The target is the putative amino-acid import ATP-binding protein YxeO, from unclassified Bacillota.

Target sequence: MLRMQDVTVTFPSGRALDGFSLEVPTGSVVAVMGPSGCGKSTALRSIIRLVEPNSGQVTWMGEDVTAMSQSQLERFRRGVGLVFQRSNLISRLNVVRNVMLPMVAVGKSVDEAHDLSMRALAEVGMDSRADEDVRGLSGGEMQRVAIARAIADHPSLILWDEPTASLDPTLVVDVLSLMERLSRTLEATMVVVTHEIGFALRAAHNIVLMEAGAVVEQGAPDAVLANPLSDVGRRYARALAYAAAPLKENVAAL

Starting minibinder: MEDWEEWLEILQELEEFYNNGEGLFVPDDDDDDDDDDDDVFVLERILEYFKKQLKEQEAEEEQ

Predicted structure:
């Protein structure tokens, strides 16, 4: 169980989180959605204290992350997979070495890191390209390698920060389909910051809608979208209805 | 097959490039430095961890 309770984050520019609360049952997938600038990425980064909360509590599997010492935090972070908007691949390393890097850095044997990395690359469809230079990959291929890096050591928690936002639209569906498959085959807890309603409907157990640094609505995706209670929820329900509408009968009558 | 000595050279080279401010990550087509701070933070944590592991391994070998 991941739990965030009344988390507040204040920057010089203003309050990014304002009493933000979230519960993510173990093994479940939660999509965090809301308008640009509402604090979604700050909420995600607060989980592992890349951004330090000013107040509130974060707990993981009963342990208080907000109270962890530096060495406890490093150990916690080793069990967490991270996928950011940009792939963050190291240009001087080939594909498989990019995937291996986090494991070798924490002392895993090179042979074991390599085996795990090749399995992760196969999961994302990039194993045949393991020895290639990352600078020749498309943005979608780079993101698949970053996903492999995040999942290779079998994390118990995976945090996804707008993983398709920088991708060419023709590549977005391939990465979303991969994430959906991984959500069903991995035994990890997942928190996904995204604007992709389709992914949330297909893969999330719960959605959390944010506005102005706080949760304004949450629930099962179909329940929230069928009976939205917030302005944010009504906007997503409207967008879904537009995207799901069949061709108009006047088009068919032509 | 790679071994620890080869990876030690890789990690030391990455640290050198990082400390010199050279481009470590695959560049985007457009600008925008803000997201680079997150990338740098992740890499810093990895390199810091590597240094700690190396010191512990060296201490064990001296005994």
């Amino acid at each position: 169980m991941l739990r965030m309770q009344d988390v507040t984050v204040t920057f010089p520019s203003g309050r990014a989180l304002d009493g933000f609360s979230l519960e993510v049952p173990t093994g479940s997938v939660v999509a965090v959605m809301g308008p640009s600038g509402c604090g979604k990425s700050t909420a995600l980064r607060s989980i592992i204290r890349l951004v330090e909360p000013n107040s509130g509590q974060v707990t993981w599997m009963g342990e208080d992350v907000t109270a962890m010492s530096q060495s406890q935090l490093e150990r916690f972070r080793r069990g967490v997979g991270l996928v950011f908007q940009r792939s963050n691949l190291i240009s001087r390393l080939n594909v498989v070495r990019n995937v291996m890097l986090p494991m070798v850095a924490v002392g895993k044997s090179v042979d074991e890191a390599h085996d795990l990395s090749m399995r992760a690359l196969a999961e994302v469809g990039m194993d045949s390209r393991a020895d290639e230079d990352v600078r020749g990959l498309s943005g979608g291929e780079m993101q698949r390698v970053a996903i492999a890096r995040a999942i290779a050591d079998h994390p118990s928690l995976i945090l996804w920060d707008e993983p398709t936002a920088s991708l060419d639209p023709t590549l977005v569906v391939d990465v979303l389909s991969l994430m959906e498959r991984l959500s069903r085959t991995l035994e990890a807890t997942m928190v996904v910051v995204t604007h992709e309603i389709g992914f949330a409907l297909r893969a999330a157990h719960n959605i959390v809608l944010m506005e102005a640094g706080a949760v304004v609505e949450q629930g099962a995706p179909d329940a929230v979208l069928a009976n939205p209670l917030s302005d944010v929820g009504r906007r997503y329900a409207r967008a879904l209805a537009y995207a799901a509408a069949p061709l108009k009968e006047n088009v068919a009558a032509l | 097959m790679e071994d620890w000595e080869e990876w030690l050279e890789i990690l030391q080279e990455l640290e050198e490039f990082y400390n010199n401010g050279e481009g470590l990550f695959v560049p985007d087509d457009d600008d925008d430095d803000d997201d680079d701070d997150d990338d740098v933070f992740v890499l810093e944590r990895i390199l810091e961890y590597f240094k700690k592991q190396l010191k512990e391994q060296e201490a064990e070998e001296e005994q």

Every structure and binding effect described here is a computational prediction, not a measurement.

## Mutant 1: D3T, P27G, Y49N

With D3T, P27G and Y49N in the binder, predicted affinity is higher. The starting design has no reliable placement on the target, but this mutant does. Its N49, in helix 2, rests against target V106, while in the loops T3 grazes target V110 and G27 makes no lasting contact. Glycine may let its loop bend more freely, though no swap can be credited alone. This becomes the working design.

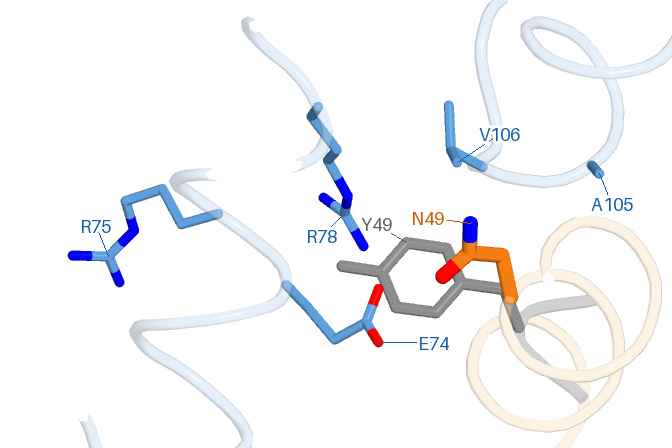
Y49N near target E74, R78 and V106, with the old side chain gray, the new one orange and target residues blue. Each close-up shows one of several predicted models, with close polar atoms joined by dashes; some don't hold up in repeat predictions, and the text doesn't count them.

## Mutant 2: E13K, L14R, F41D

Combining E13K, L14R and F41D makes predicted binding far weaker. In the working design, E13 forms a salt bridge with target R92, L14 sits against target I90 and L101, and F41 covers target L50 and F84. The mutant has no dependable pose, plausibly because lysine repels the arginine and the other swaps push charges onto greasy surfaces. None is kept.

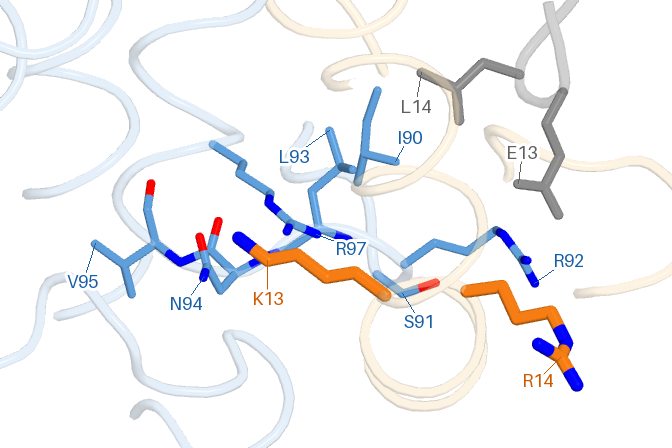
L14R and E13K laid onto the earlier design's pose, near target I90, R92 and L93.

## Mutant 3: L11A

L11A leaves computed binding about the same. Alanine loses the leucine's contact from helix 1 to target L101, while binder F50 trades a backbone hydrogen bond with target A105 for packing against V104. The leucine seems dispensable here, but with nothing gained, it stays.

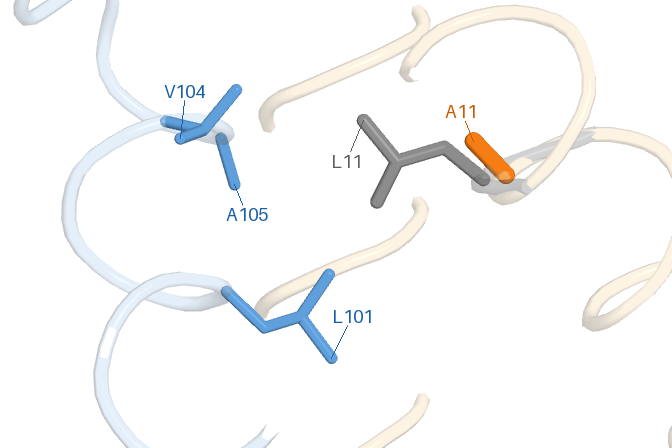
L11A beside target L101, V104 and A105.

## Mutant 4: E13Y, V26F

The pair E13Y and V26F is predicted to diminish binding, and the binder's placement becomes uncertain. Tyrosine cannot replace the salt bridge to target R92. Binder V26, in the central loop, makes a backbone hydrogen bond with target L89 and nestles among L89, S91, V134 and M142, where a phenyl ring may be too bulky. Either swap could be responsible, and both are dropped.

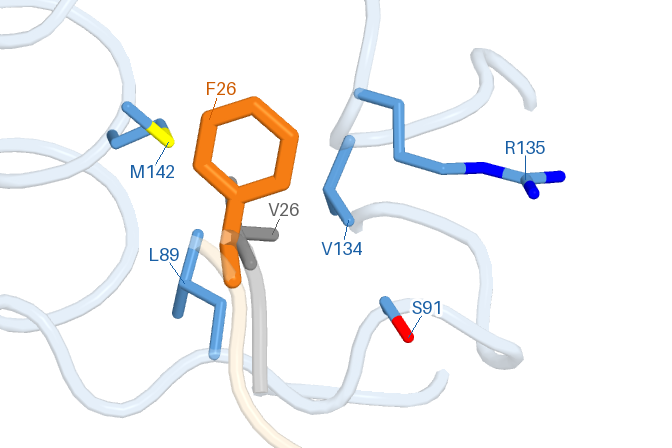
V26F among target L89, S91, V134 and M142.

## Mutant 5: E13R, L14F, K52H

Computed binding goes down with E13R, L14F and K52H, and no clear pose emerges. Binder K52 only brushes target E74, so suspicion falls more on helix 1, where arginine would face the like-charged target R92 and phenylalanine might fit poorly against target I90 and L101. The working design stands.

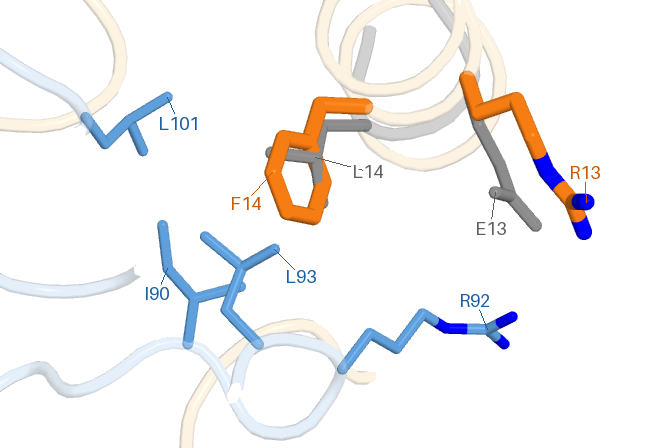
L14F and E13R near target I90, R92 and L101.

## Mutant 6: V42F

V42F is predicted to boost binding. The valine in helix 2 touches target F84 and N88, whereas the phenylalanine reaches target P102 and R149. Aromatic rings pack well against both proline and arginine, which may explain the gain. Elsewhere, binder N49 picks up a hydrogen bond to target E74, while binder L11 and L14 lose contact with target L101 and I90, respectively. The swap is carried forward.

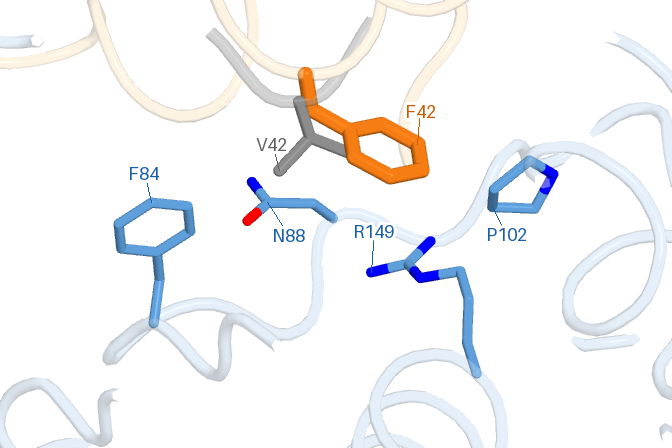
V42F with target F84, N88, P102 and R149.

## Mutant 7: L14S, F17E, I46F

A mutant carrying L14S, F17E and I46F is expected to be a much weaker binder, and it cannot be placed reliably. Beforehand, binder L14 leans on target L101, F17 on target R92, and I46 on target L101 and P102. The first two swaps remove hydrophobic surface and the third may crowd the interface. All three are discarded.

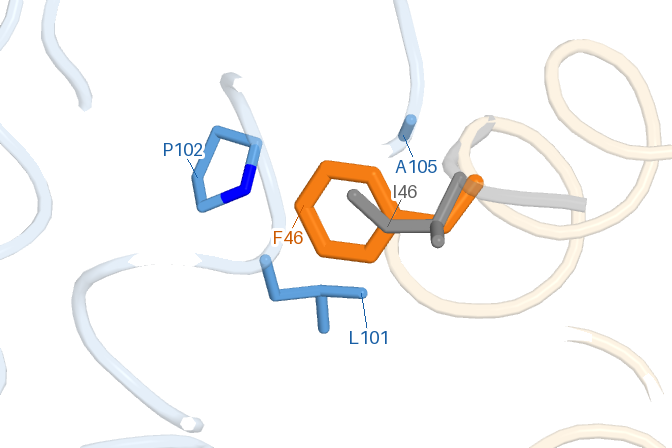
I46F beside target L101, P102 and A105.

## Mutant 8: M1N

Predicted affinity is essentially unchanged by M1N. The binder's first residue only skims target D111 as methionine and has no stable partner as asparagine, so little seems to be at stake. M1 remains.

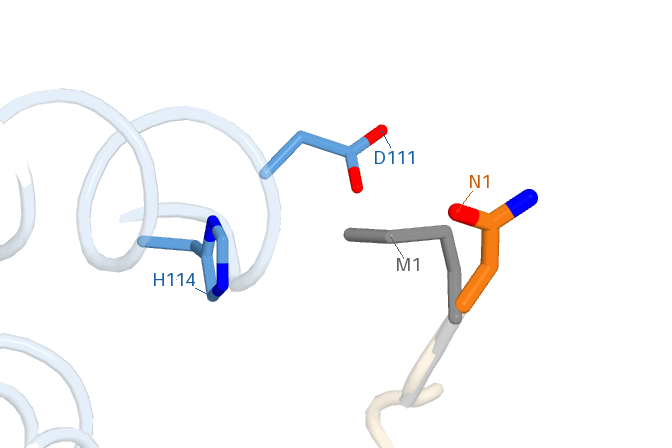
M1N near target D111 and H114.

## Mutant 9: L14F, V26P, D39E

With L14F, V26P and D39E, computed binding drops sharply and the pose is no longer well defined. Proline has no backbone NH and restricts the chain, so it could disrupt the pairing of binder V26 with target L89. The other swaps may disturb L14's packing against target L101 and D39's hydrogen bond to target N88. None is adopted.

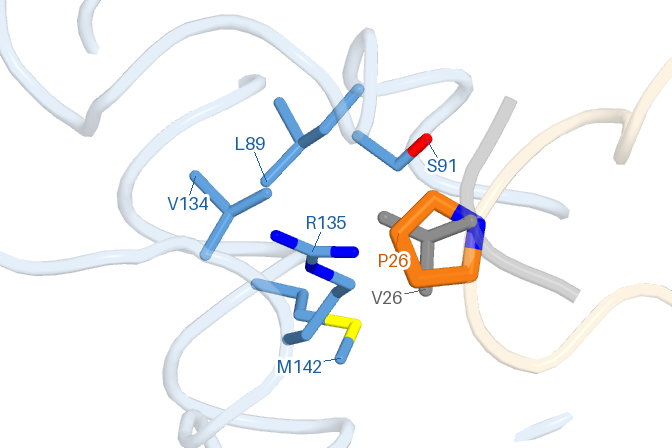
V26P among target L89, S91 and M142.

## Mutant 10: D35F, D39N

Predicted binding is stronger with D35F and D39N, both in helix 2. Binder position 35 has no consistent contact before or after. Position 39 goes from hydrogen bonding with target N88 to packing against it, and binder I46 gains contact with target A105. These small shifts do not clearly explain the result, though removing charges from a very acidic stretch might steady the helix. Both swaps join the working design.

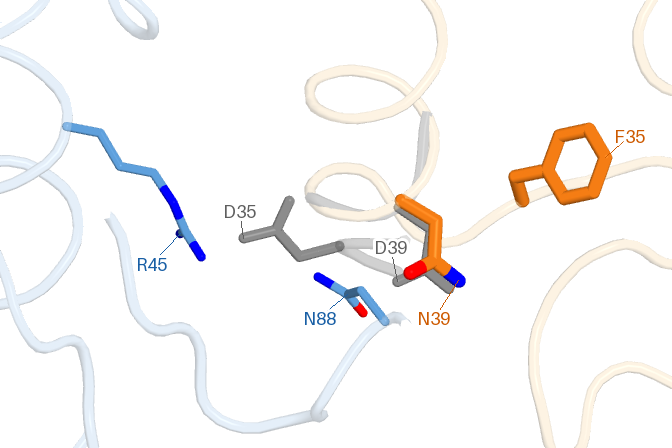
D39N and D35F with target R45 and N88.

## Mutant 11: L14R, D36E, D38S

L14R, D36E and D38S together give far lower predicted affinity, with no trustworthy pose. In the working design, D36 forms a salt bridge with target R86, and D38 forms one with target R45 while touching F84. Glutamate preserves the first charge, but serine removes the second, and L14R again puts a charge beside the nonpolar target L101. The causes cannot be separated, and the set is left behind.

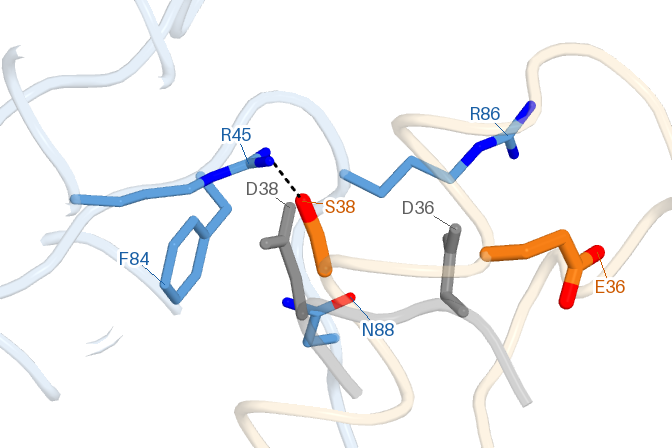
D38S and D36E near target R45, F84 and R86.

## Mutant 12: E2D, F50W, Q53Y

Computed binding goes up with E2D, F50W and Q53Y. Binder D2 retains the salt bridge to target R97. W50 keeps the backbone hydrogen bond with target A105 and now packs against it too, while Y53 extends the glutamine's contact with target G107 to include V106. The larger aromatics probably cover this nonpolar patch better, although binder I46 and N49 lose their contact with A105. All three swaps are kept.

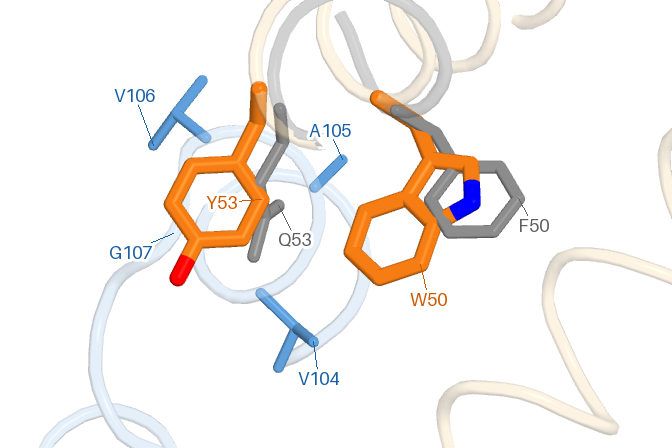
Q53Y and F50W beside target A105, V106 and G107.

## Mutant 13: E6D, L43M, R45Q

Adding E6D, L43M and R45Q yields what is expected to be a stronger binder. The binder's R45 lies against target R77, so a neutral glutamine, which only grazes that residue, plausibly relieves repulsion. Position 6 loses a faint contact with target R97, and M43 gains one with target I90. Binder F35, F42 and I46 also gain packing against target R86, L101 and A105, respectively. This is the new working design.

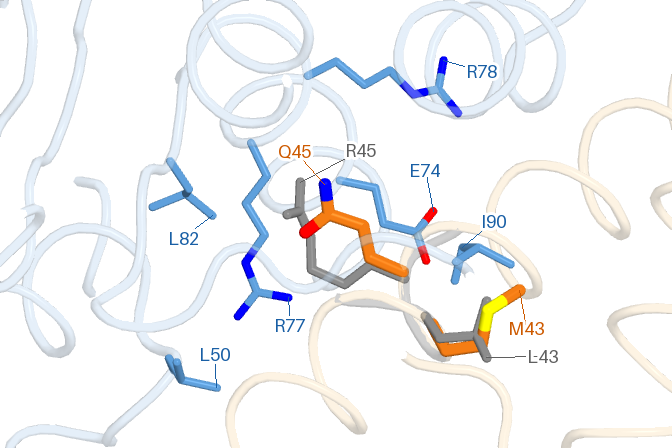
R45Q and L43M with target E74, R77 and I90.

## Mutant 14: D38E

D38E makes no real difference to predicted binding. The longer acid preserves the salt bridge with target R45 and the contact with F84, which may be what matters here. It also comes near the like-charged target D161, and binder F35 loses its packing against target Q85 and R86. The aspartate stays.

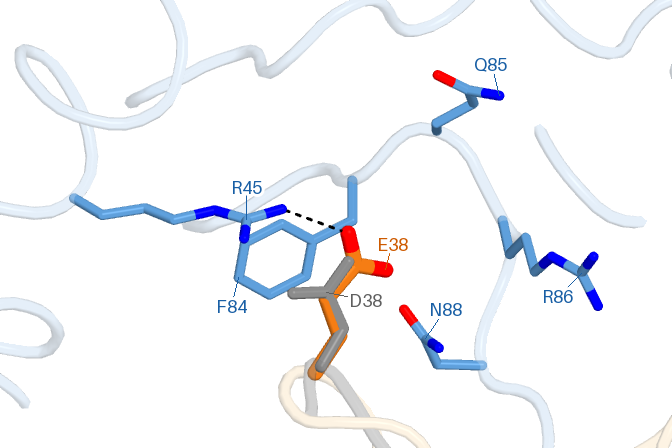
D38E near target R45, F84 and R86.

## Mutant 15: L11I, Y18F, I46V

Computed binding holds steady with L11I, Y18F and I46V. Binder I11 still meets target L101, and position 18 has no regular contact either way. The smaller V46 keeps target L101 but gives up P102 and A105, perhaps offset by new packing from binder L24, N49 and W50. These swaps are not carried forward.

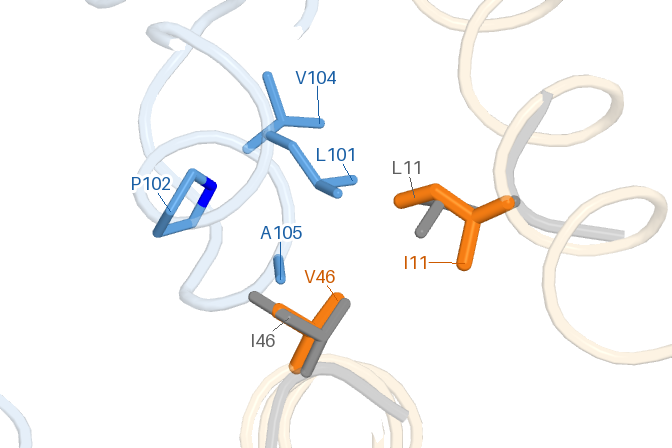
I46V and L11I beside target L101, P102 and A105.

## Mutant 16: F25L, W50V

F25L with W50V is predicted to diminish binding greatly. Binder L25 still contacts target N88 and I90, but V50 loses the backbone hydrogen bond to target A105 and scarcely reaches it. Among other shifts, binder D30 loses its salt bridge with target R86. The contacts point more toward W50V, although the missing ring at 25 may also matter. Both aromatics stay.

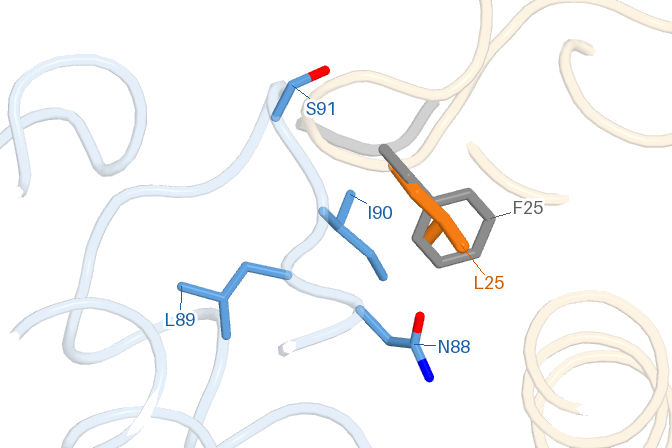
F25L alongside target N88 and I90.

## Mutant 17: L24F, D38N, M43Q

Predicted affinity is lower with L24F, D38N and M43Q. Binder F24 preserves the backbone hydrogen bonding to target S91 and adds packing against I90, which Q43 no longer touches. Neutral N38 hydrogen bonds to target N88 in place of bridging to target R45, and binder D30 loses its pairing with target R86. The lost salt bridges are a likely cause, and the mutant is set aside.

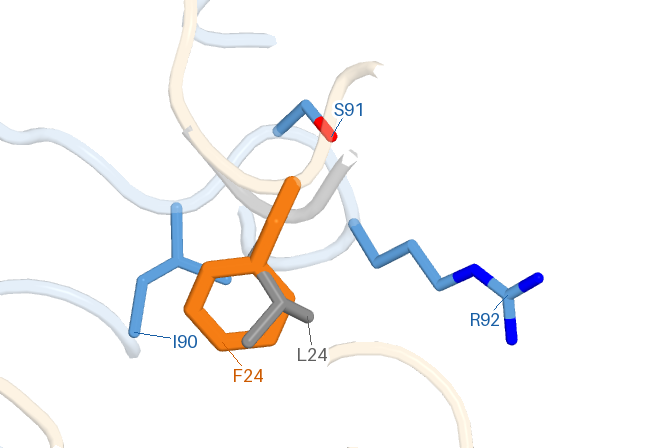
L24F next to target I90, S91 and R92.

## Mutant 18: E48S

After E48S, predicted binding is about level. Serine replaces a like-charge encounter with target E74 with a hydrogen bond. That looks favorable, so the contacts do not explain the flat result. The binder keeps E48.

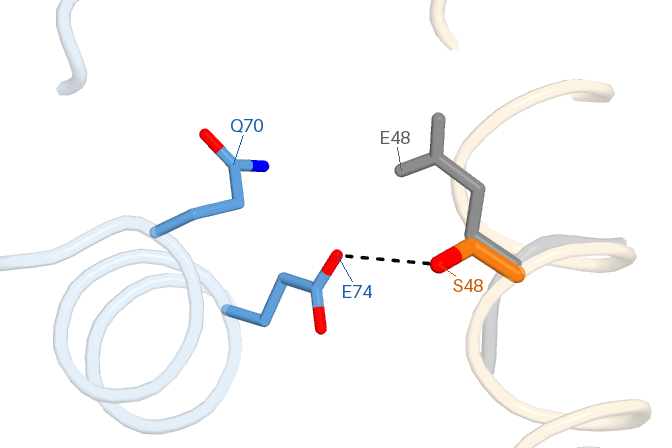
E48S near target Q70 and E74.

## The final design

The best design overall is mutant 13, with a confidently modelled interface and far higher predicted affinity than the start. It carries E2D, D3T, E6D, P27G, D35F, D39N, V42F, L43M, R45Q, Y49N, F50W and Q53Y.

Final sequence: MDTWEDWLEILQELEEFYNNGEGLFVGDDDDDDDFDDDNVFFMEQILENWKKYLKEQEAEEEQ

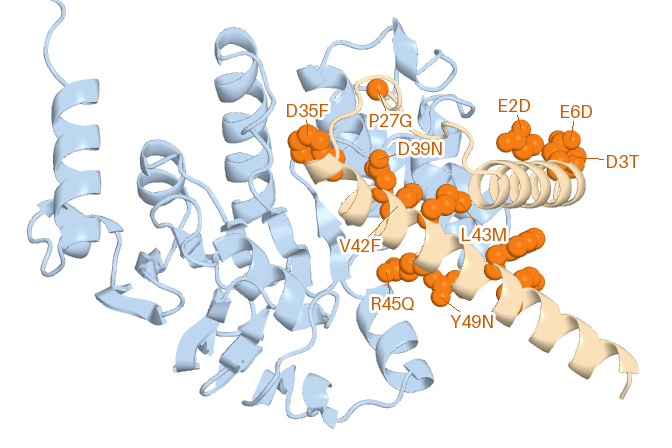
The final complex, with the target pale blue, the binder pale orange and side chains that differ from the start as orange spheres.

## What this target wants

The predictions favor hydrophobic cover for the target's stretch from L101 to G107, supplied by binder W7, L14, F42, I46, W50 and Y53. Phenylalanine at 42 has the cleanest support, since it helps as a lone swap, while the large aromatics at 50 and 53 arrive within a group. Binder F41 covers another greasy patch around target L50 and F84. In the binder's loop, L24 and V26 pair through their backbones with target S91 and L89, and F25 lies against target I90.

Around this core, the predictions favor acids facing the target's arginines: binder D2 with R97, E13 with R92, D30 with R86, and aspartate or glutamate at 38 with R45. A neutral residue appears to suit binder position 45, beside target R77. Binder positions 1, 11 and 48 tolerate the swaps tried.

The warnings come from combined swaps, so each is an inference. On that evidence, the predictions favor avoiding positive charges opposite target arginines, loss of the acids at binder positions 13 and 38, charge at 41, smaller replacements for the aromatics at 25 and 50, proline or a bulky ring at 26, and polar or bulkier substitutes for the leucine at 14.